# A nanobody against an SRPBCC family protein from Nitrosopumilus

A lysine on one of the target's strands reached toward the backbone of a nanobody's CDR3 loop, and that is where we begin. The target was an SRPBCC family protein from an unclassified Nitrosopumilus, possibly just one domain of it.

Target sequence: MPRFTVSHAINAKREDVFAAFSDYARYPELAPDYFESVRTRSSRDSVSVTEERIRIGGRSMLITAKHVVRDWLHGIYFVGGDAKGSSIEMSFSERGGMTQIEMSVNLKIMMLRSGAARRDCLRALQLLSGQSSFSL

Starting nanobody: QVQLQESGGGLVQAGGSLRLSCAASGSTDSIVLMGWYRQAPGKEREQVAGIFSLGFTYYADSVKGRFTISRDNDTVYLQMNSLKPEDTAVYYCAALVVTSDASDLATYYWGQGTQVTVSS

Structure prediction before any mutation:
Amino acid sequence: MPRFTVSHAINAKREDVFAAFSDYARYPELAPDYFESVRTRSSRDSVSVTEERIRIGGRSMLITAKHVVRDWLHGIYFVGGDAKGSSIEMSFSERGGMTQIEMSVNLKIMMLRSGAARRDCLRALQLLSGQSSFSL
Amino acid sequence: QVQLQESGGGLVQAGGSLRLSCAASGSTDSIVLMGWYRQAPGKEREQVAGIFSLGFTYYADSVKGRFTISRDNDTVYLQMNSLKPEDTAVYYCAALVVTSDASDLATYYWGQGTQVTVSS
Repeated sequence: MPRFTVSHAINAKREDVFAAFSDYARYPELAPDYFESVRTRSSRDSVSVTEERIRIGGRSMLITAKHVVRDWLHGIYFVGGDAKGSSIEMSFSERGGMTQIEMSVNLKIMMLRSGAARRDCLRALQLLSGQSSFSL
Repeated sequence: QVQLQESGGGLVQAGGSLRLSCAASGSTDSIVLMGWYRQAPGKEREQVAGIFSLGFTYYADSVKGRFTISRDNDTVYLQMNSLKPEDTAVYYCAALVVTSDASDLATYYWGQGTQVTVSS
């Protein structure tokens, strides 16, 4: 059951990076190898419920997730479907005029190799960060 | 359900320190974020510090370097150093609960608050 942390630095204001990562409906456009679809079911305040088709470590999954987005933090909690009980948490901090993104991952997936999952999460993070650097 | 019990507030002179505690009880396994908010008279409640379930922390700019949030199991602490009169407020513990029920969004639970007063 993979548990790991990855990080990435991006030359952009934290405000802009955080806002871009908060727009998870665009993840399939930015990182289609990892996010096939994201549909928002409901949203109130800083919490949303989504239905998503995702791929991590070669495993395609249909999940129901709750996104908590606030205070430079973005949590994704797998509340239904595949890998229920998994969590992904991201922290956005300022470092030397750049934005540091740290991602902690806890996946409840039997027989998934950590290295593959970690590599895919890092690649997804880099792809989403590339869009954040300002393609509009 | 989650119940939150705060302690550690009081009166302190500027430059002093206080340590707030918040003990969570009940269905605590679904808590994803715990933290501290404060409300001064005539002002809106604002977040002071928070800690995610996997350990990431957040601090308001006004308290960075002076306040430290930490967690031990279901108890969250706020160490407040170098206190200033503008830190005077009622401090509330909060917990954000995310359940497995997809038809239910997230729920905040709140403590009753503890007064912190910083005199000149």

Residues are numbered sequentially along each chain, without an antibody numbering scheme. All structures and effects came from comparing computer predictions, and none was measured.

That lysine was the target's Lys66. Nearby, CDR3 also lay against target Arg44, Val47 and Val68. CDR2 covered the strands around target Leu73 and Glu89, while the framework hydrogen-bonded to target Arg70 and Asp71. Each variant carried one nanobody mutation and was compared with the working design, the best found up to that point.

## 1. Tyr58→Arg

Tyr58→Arg, in CDR2, gave a far poorer predicted binder. The tyrosine had rested against target Asp71 and Trp72. Arginine might in principle pair with the aspartate, but this variant could not be placed reliably on the target. The flat aromatic ring may have supplied support that a flexible, charged chain could not.

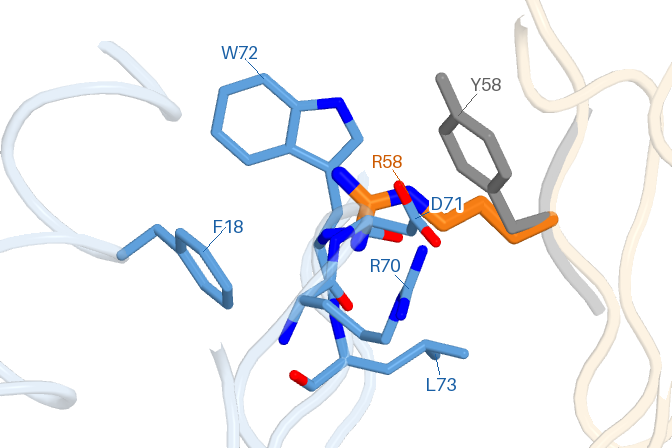
Tyr58→Arg laid onto the earlier design's pose near target Arg70, Asp71, Trp72 and Leu73, with the old side chain gray, the new one orange and target residues blue. In every panel, a dashed line is a polar contact in that particular model; the text follows the consensus of the predictions, so the two can differ.

## 2. Val32→Asn

With Val32→Asn in CDR1, the nanobody was a poorer predicted binder. Both side chains touched target Tyr77, but a polar amide probably suited that ring less well than valine did. Elsewhere, framework Gln47 lost its hydrogen bond to target Asp71.

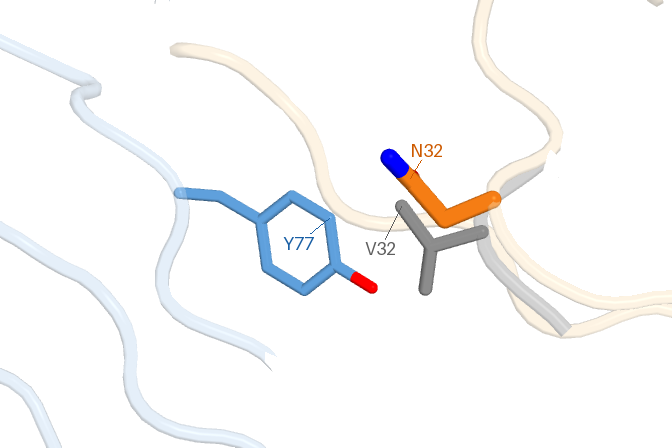
Val32→Asn beside target Tyr77.

## 3. Leu105→Asp

Leu105→Asp, in CDR3, also made a poorer predicted binder. Leucine had lain against target Arg44 and Val47. Aspartate formed a salt bridge with the arginine but gave up the valine, and the binder's Leu96 and Val98 lost contact with target Val68 and Tyr77. The charge pair apparently did not repay the lost nonpolar packing.

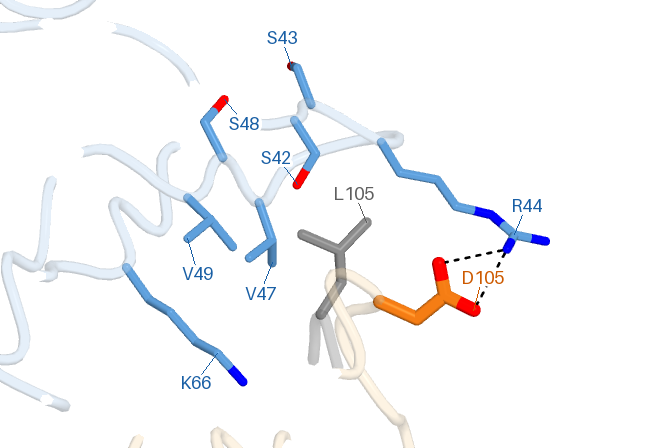
Leu105→Asp among target Arg44, Val47, Val49 and Lys66.

## 4. Asp104→Asn

Predicted binding was essentially unchanged by Asp104→Asn. This CDR3 residue bonded to target Lys66 through its backbone, and asparagine did the same, suggesting that the negative charge contributed little. The starting nanobody remained the working design.

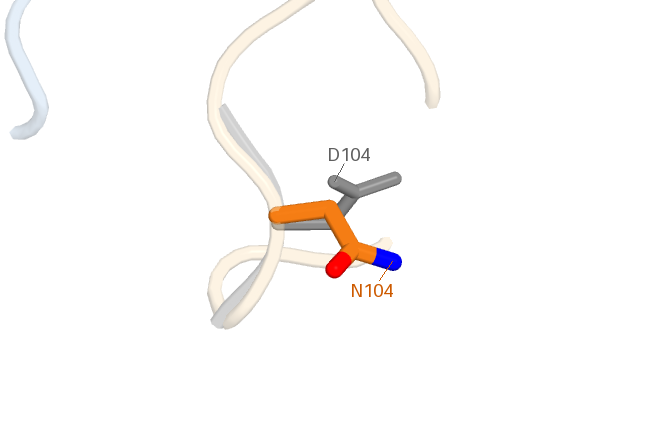
Asp104→Asn, with no target residue close enough to be drawn.

## 5. Thr99→Ile

A much poorer predicted binder came from Thr99→Ile in CDR3. The backbone hydrogen bond to target Lys66 survived, though neighboring Val98 slipped off target Tyr77. That modest change hardly explained so large a drop. Perhaps the loop accommodated a bulkier side chain without a hydroxyl badly.

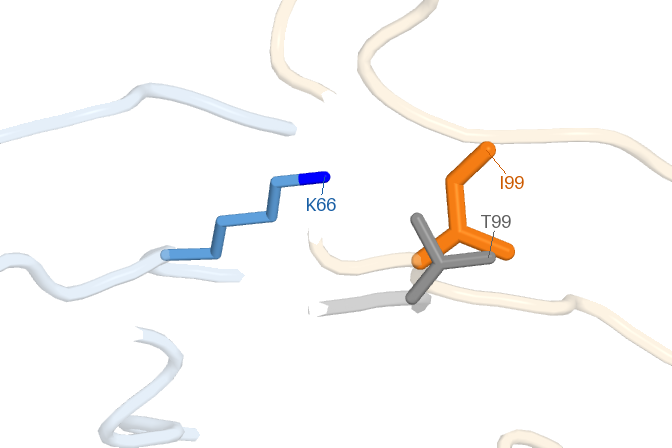
Thr99→Ile beside target Lys66.

## 6. Leu105→Glu

The Leu105→Glu variant was a poorer predicted binder. Like aspartate, glutamate traded leucine's packing for a salt bridge to target Arg44, and the binder again lost its hold on target Val68 and Tyr77. Even a further salt bridge, from binder Asp101 to target Lys66, did not rescue it. Acids of either length seemed ill suited to this spot.

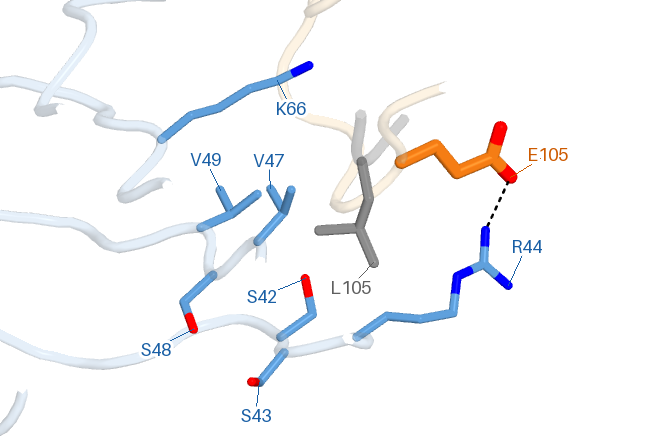
Leu105→Glu among target Arg44, Val47, Val49 and Lys66.

## 7. Phe52→Pro

Phe52→Pro left the nanobody a far poorer predicted binder. This CDR2 ring had spread across target Leu73, His74, Gly75 and Glu89, and with proline no trustworthy complex emerged. Proline removes the broad aromatic surface and also constrains the backbone, so either effect could have been responsible.

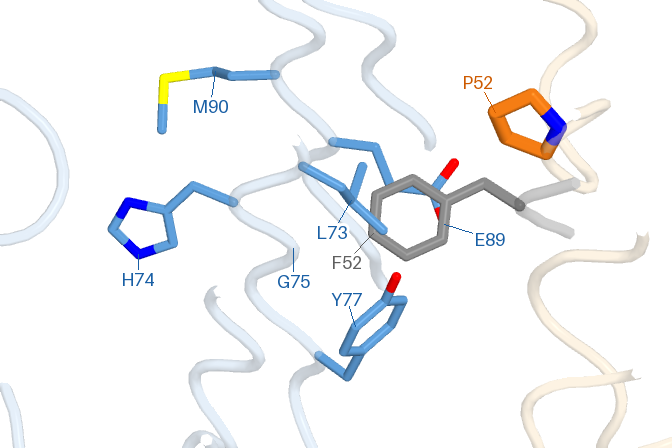
Phe52→Pro near target Leu73, His74, Gly75 and Glu89.

## 8. Asp104→Ala

Asp104→Ala yielded neither a better nor a poorer predicted binder, and was not kept. Even alanine preserved the backbone bond to target Lys66. Together with the asparagine result, this suggested that the main chain did the work here.

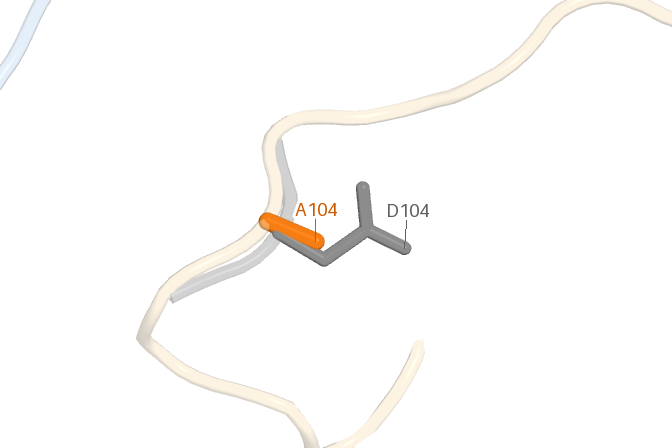
Asp104→Ala, with no target residue near enough to appear.

## 9. Leu96→Trp

Introducing Leu96→Trp in CDR3 produced a poorer predicted binder. Leucine had touched target Val68, and tryptophan reached Ser46, Val47 and Arg70 as well. However, binder Tyr37 switched its hydrogen bond from target Arg70 to Asp71, and binder Ser53 lost its side-chain bond to target Glu89. The large ring may have nudged the nanobody out of its fit.

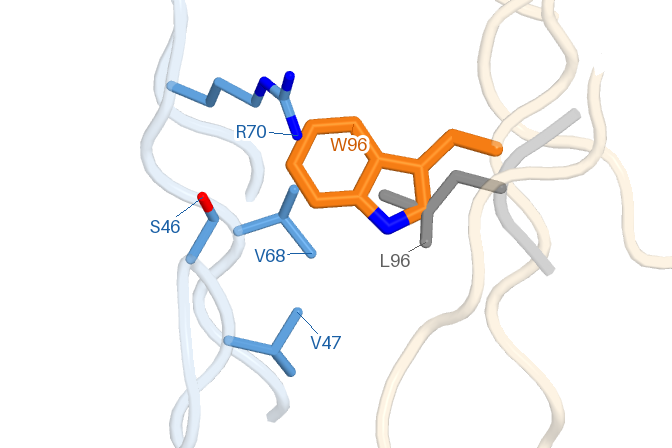
Leu96→Trp against target Ser46, Val47, Val68 and Arg70.

## 10. Leu105→Ile

Leu105→Ile gave a better predicted binder. Isoleucine retained leucine's contacts with target Arg44 and Val47, extended to Ser42, Ser43 and Val49, and bonded to Lys66 through its backbone. Given how the acids fared, this pocket seemed to prefer a nonpolar side chain, with branching close to the backbone providing a snugger fit. This variant became the working design.

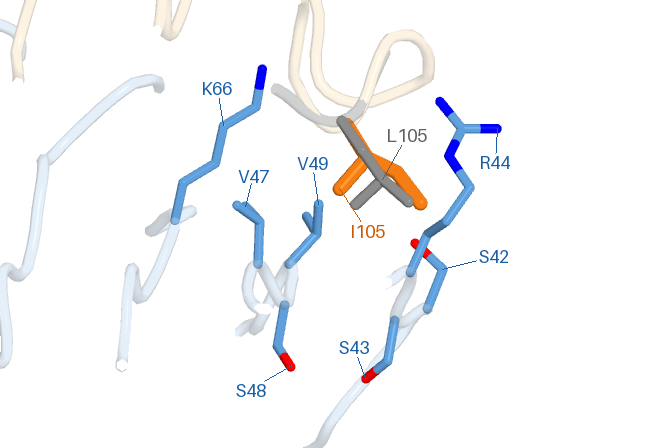
Leu105→Ile among target Ser42, Ser43, Arg44, Val47, Val49 and Lys66.

## 11. Ser100→Trp

Adding Ser100→Trp in CDR3 made a much poorer predicted binder. Serine had only grazed target Val79 and Lys84, whereas tryptophan pressed against Tyr77, Phe78, Val79 and Gly85. Meanwhile, binder Gln47 lost a hydrogen bond to target Arg70, and the CDR2 rings shed some packing. Accommodating the bulk probably disturbed the wider interface.

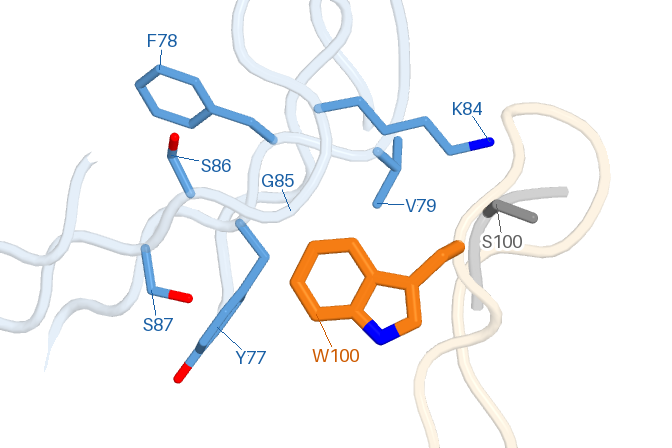
Ser100→Trp near target Tyr77, Phe78, Val79, Lys84 and Gly85.

## 12. Phe56→Asn

After Phe56→Asn in CDR2, predicted binding stayed about level. Phenylalanine had covered target Glu89 to Ser91 and Glu102 to Ser104. Asparagine covered less, but hydrogen-bonded to Ser91, Ser104 and the backbone of Glu102. On this polar surface, the new bonds plausibly offset the lost packing. The working design kept phenylalanine.

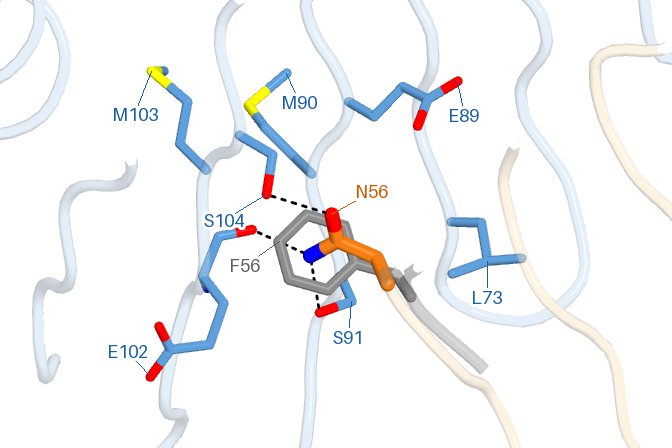
Phe56→Asn facing target Glu89, Ser91, Glu102 and Ser104.

## 13. Thr99→Ser

The nanobody with Thr99→Ser was a better predicted binder. The backbone bond to target Lys66 persisted, while CDR2 exchanged some contacts for others, so the contacts offered no clear explanation. Serine keeps threonine's hydroxyl but lacks its methyl group. Alongside the isoleucine result, this pointed to a preference for something small and polar. Ser99 joined Ile105 in the working design.

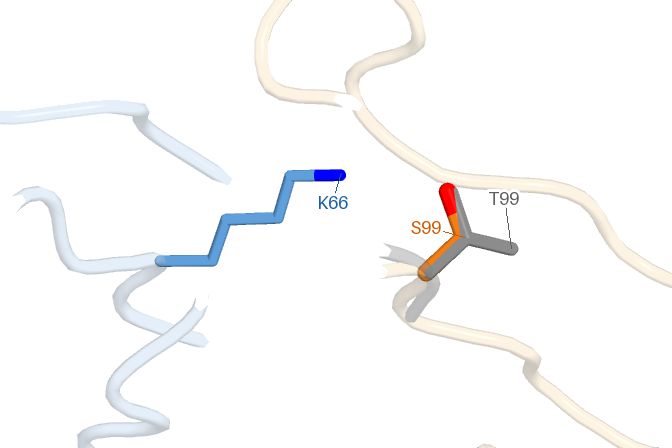
Thr99→Ser beside target Lys66.

## 14. Ala102→Ser

Ala102→Ser, in CDR3, resulted in a far poorer predicted binder. Alanine had sat lightly against target Arg41, Val49, Thr64 and Lys66. Serine gained a hydrogen bond to Arg41, and the CDR2 contacts shifted again, but neither accounted for the size of the loss. A hydroxyl may have been costly to shield from water here.

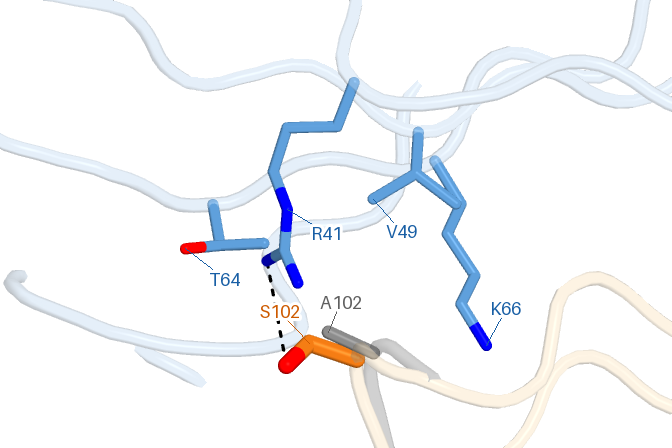
Ala102→Ser among target Arg41, Val49, Thr64 and Lys66.

## 15. Val98→Leu

With Val98→Leu in CDR3 came a better predicted binder. Valine still touched target Lys66, but had lost Tyr77 when Ile105 was introduced. Leucine touched both, its extra length presumably bridging the lysine's hydrocarbon stem and the tyrosine ring. The mutation was kept.

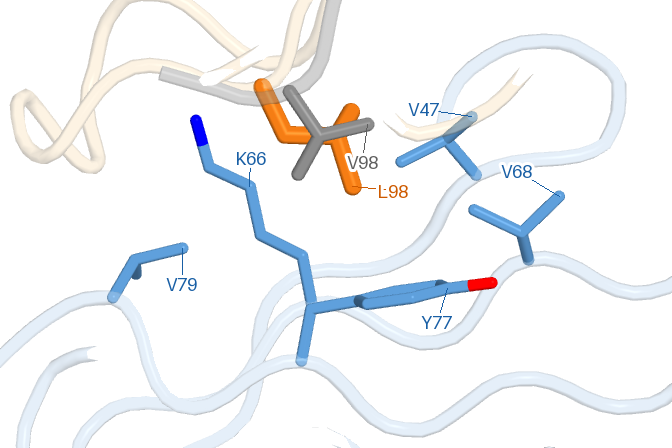
Val98→Leu near target Lys66, Val68, Tyr77 and Val79.

## What the target favored

The best design overall carried Val98→Leu/Thr99→Ser/Leu105→Ile. It was a far better predicted binder than the starting nanobody, with a confidently modelled interface.

Final nanobody: QVQLQESGGGLVQAGGSLRLSCAASGSTDSIVLMGWYRQAPGKEREQVAGIFSLGFTYYADSVKGRFTISRDNDTVYLQMNSLKPEDTAVYYCAALVLSSDASDIATYYWGQGTQVTVSS

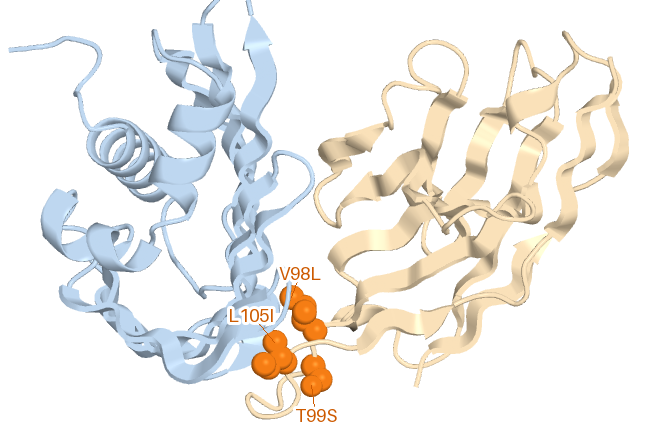
The whole final complex, with the target pale blue, the binder pale orange and the side chains that differ from the start as orange spheres.

The predictions favored a CDR3 that offered its backbone to target Lys66, with well-fitted nonpolar side chains around it. That meant isoleucine at binder position 105 against target Val47 and Val49, leucine at 96 against Val68, and leucine at 98 with valine at 32 against Tyr77. Small residues suited the loop between them: serine at 99 and 100, and alanine at 102.

In CDR2, the predictions favored keeping the aromatic rings at 52 and 58, near target Leu73 and Asp71. The framework's hydrogen bonds to target Arg70 and Asp71, and those from binder Ser53 to target Glu89, featured in both the starting and final designs. Position 104 tolerated each side chain tried, and 56 accepted either a ring or a hydrogen-bonding amide.

The predictions argued against acids at 105, tryptophan at 96 or 100, isoleucine at 99, polar replacements at 32 or 102, proline at 52 and arginine at 58. On this target, they favored small adjustments of shape over added bulk or a new salt bridge.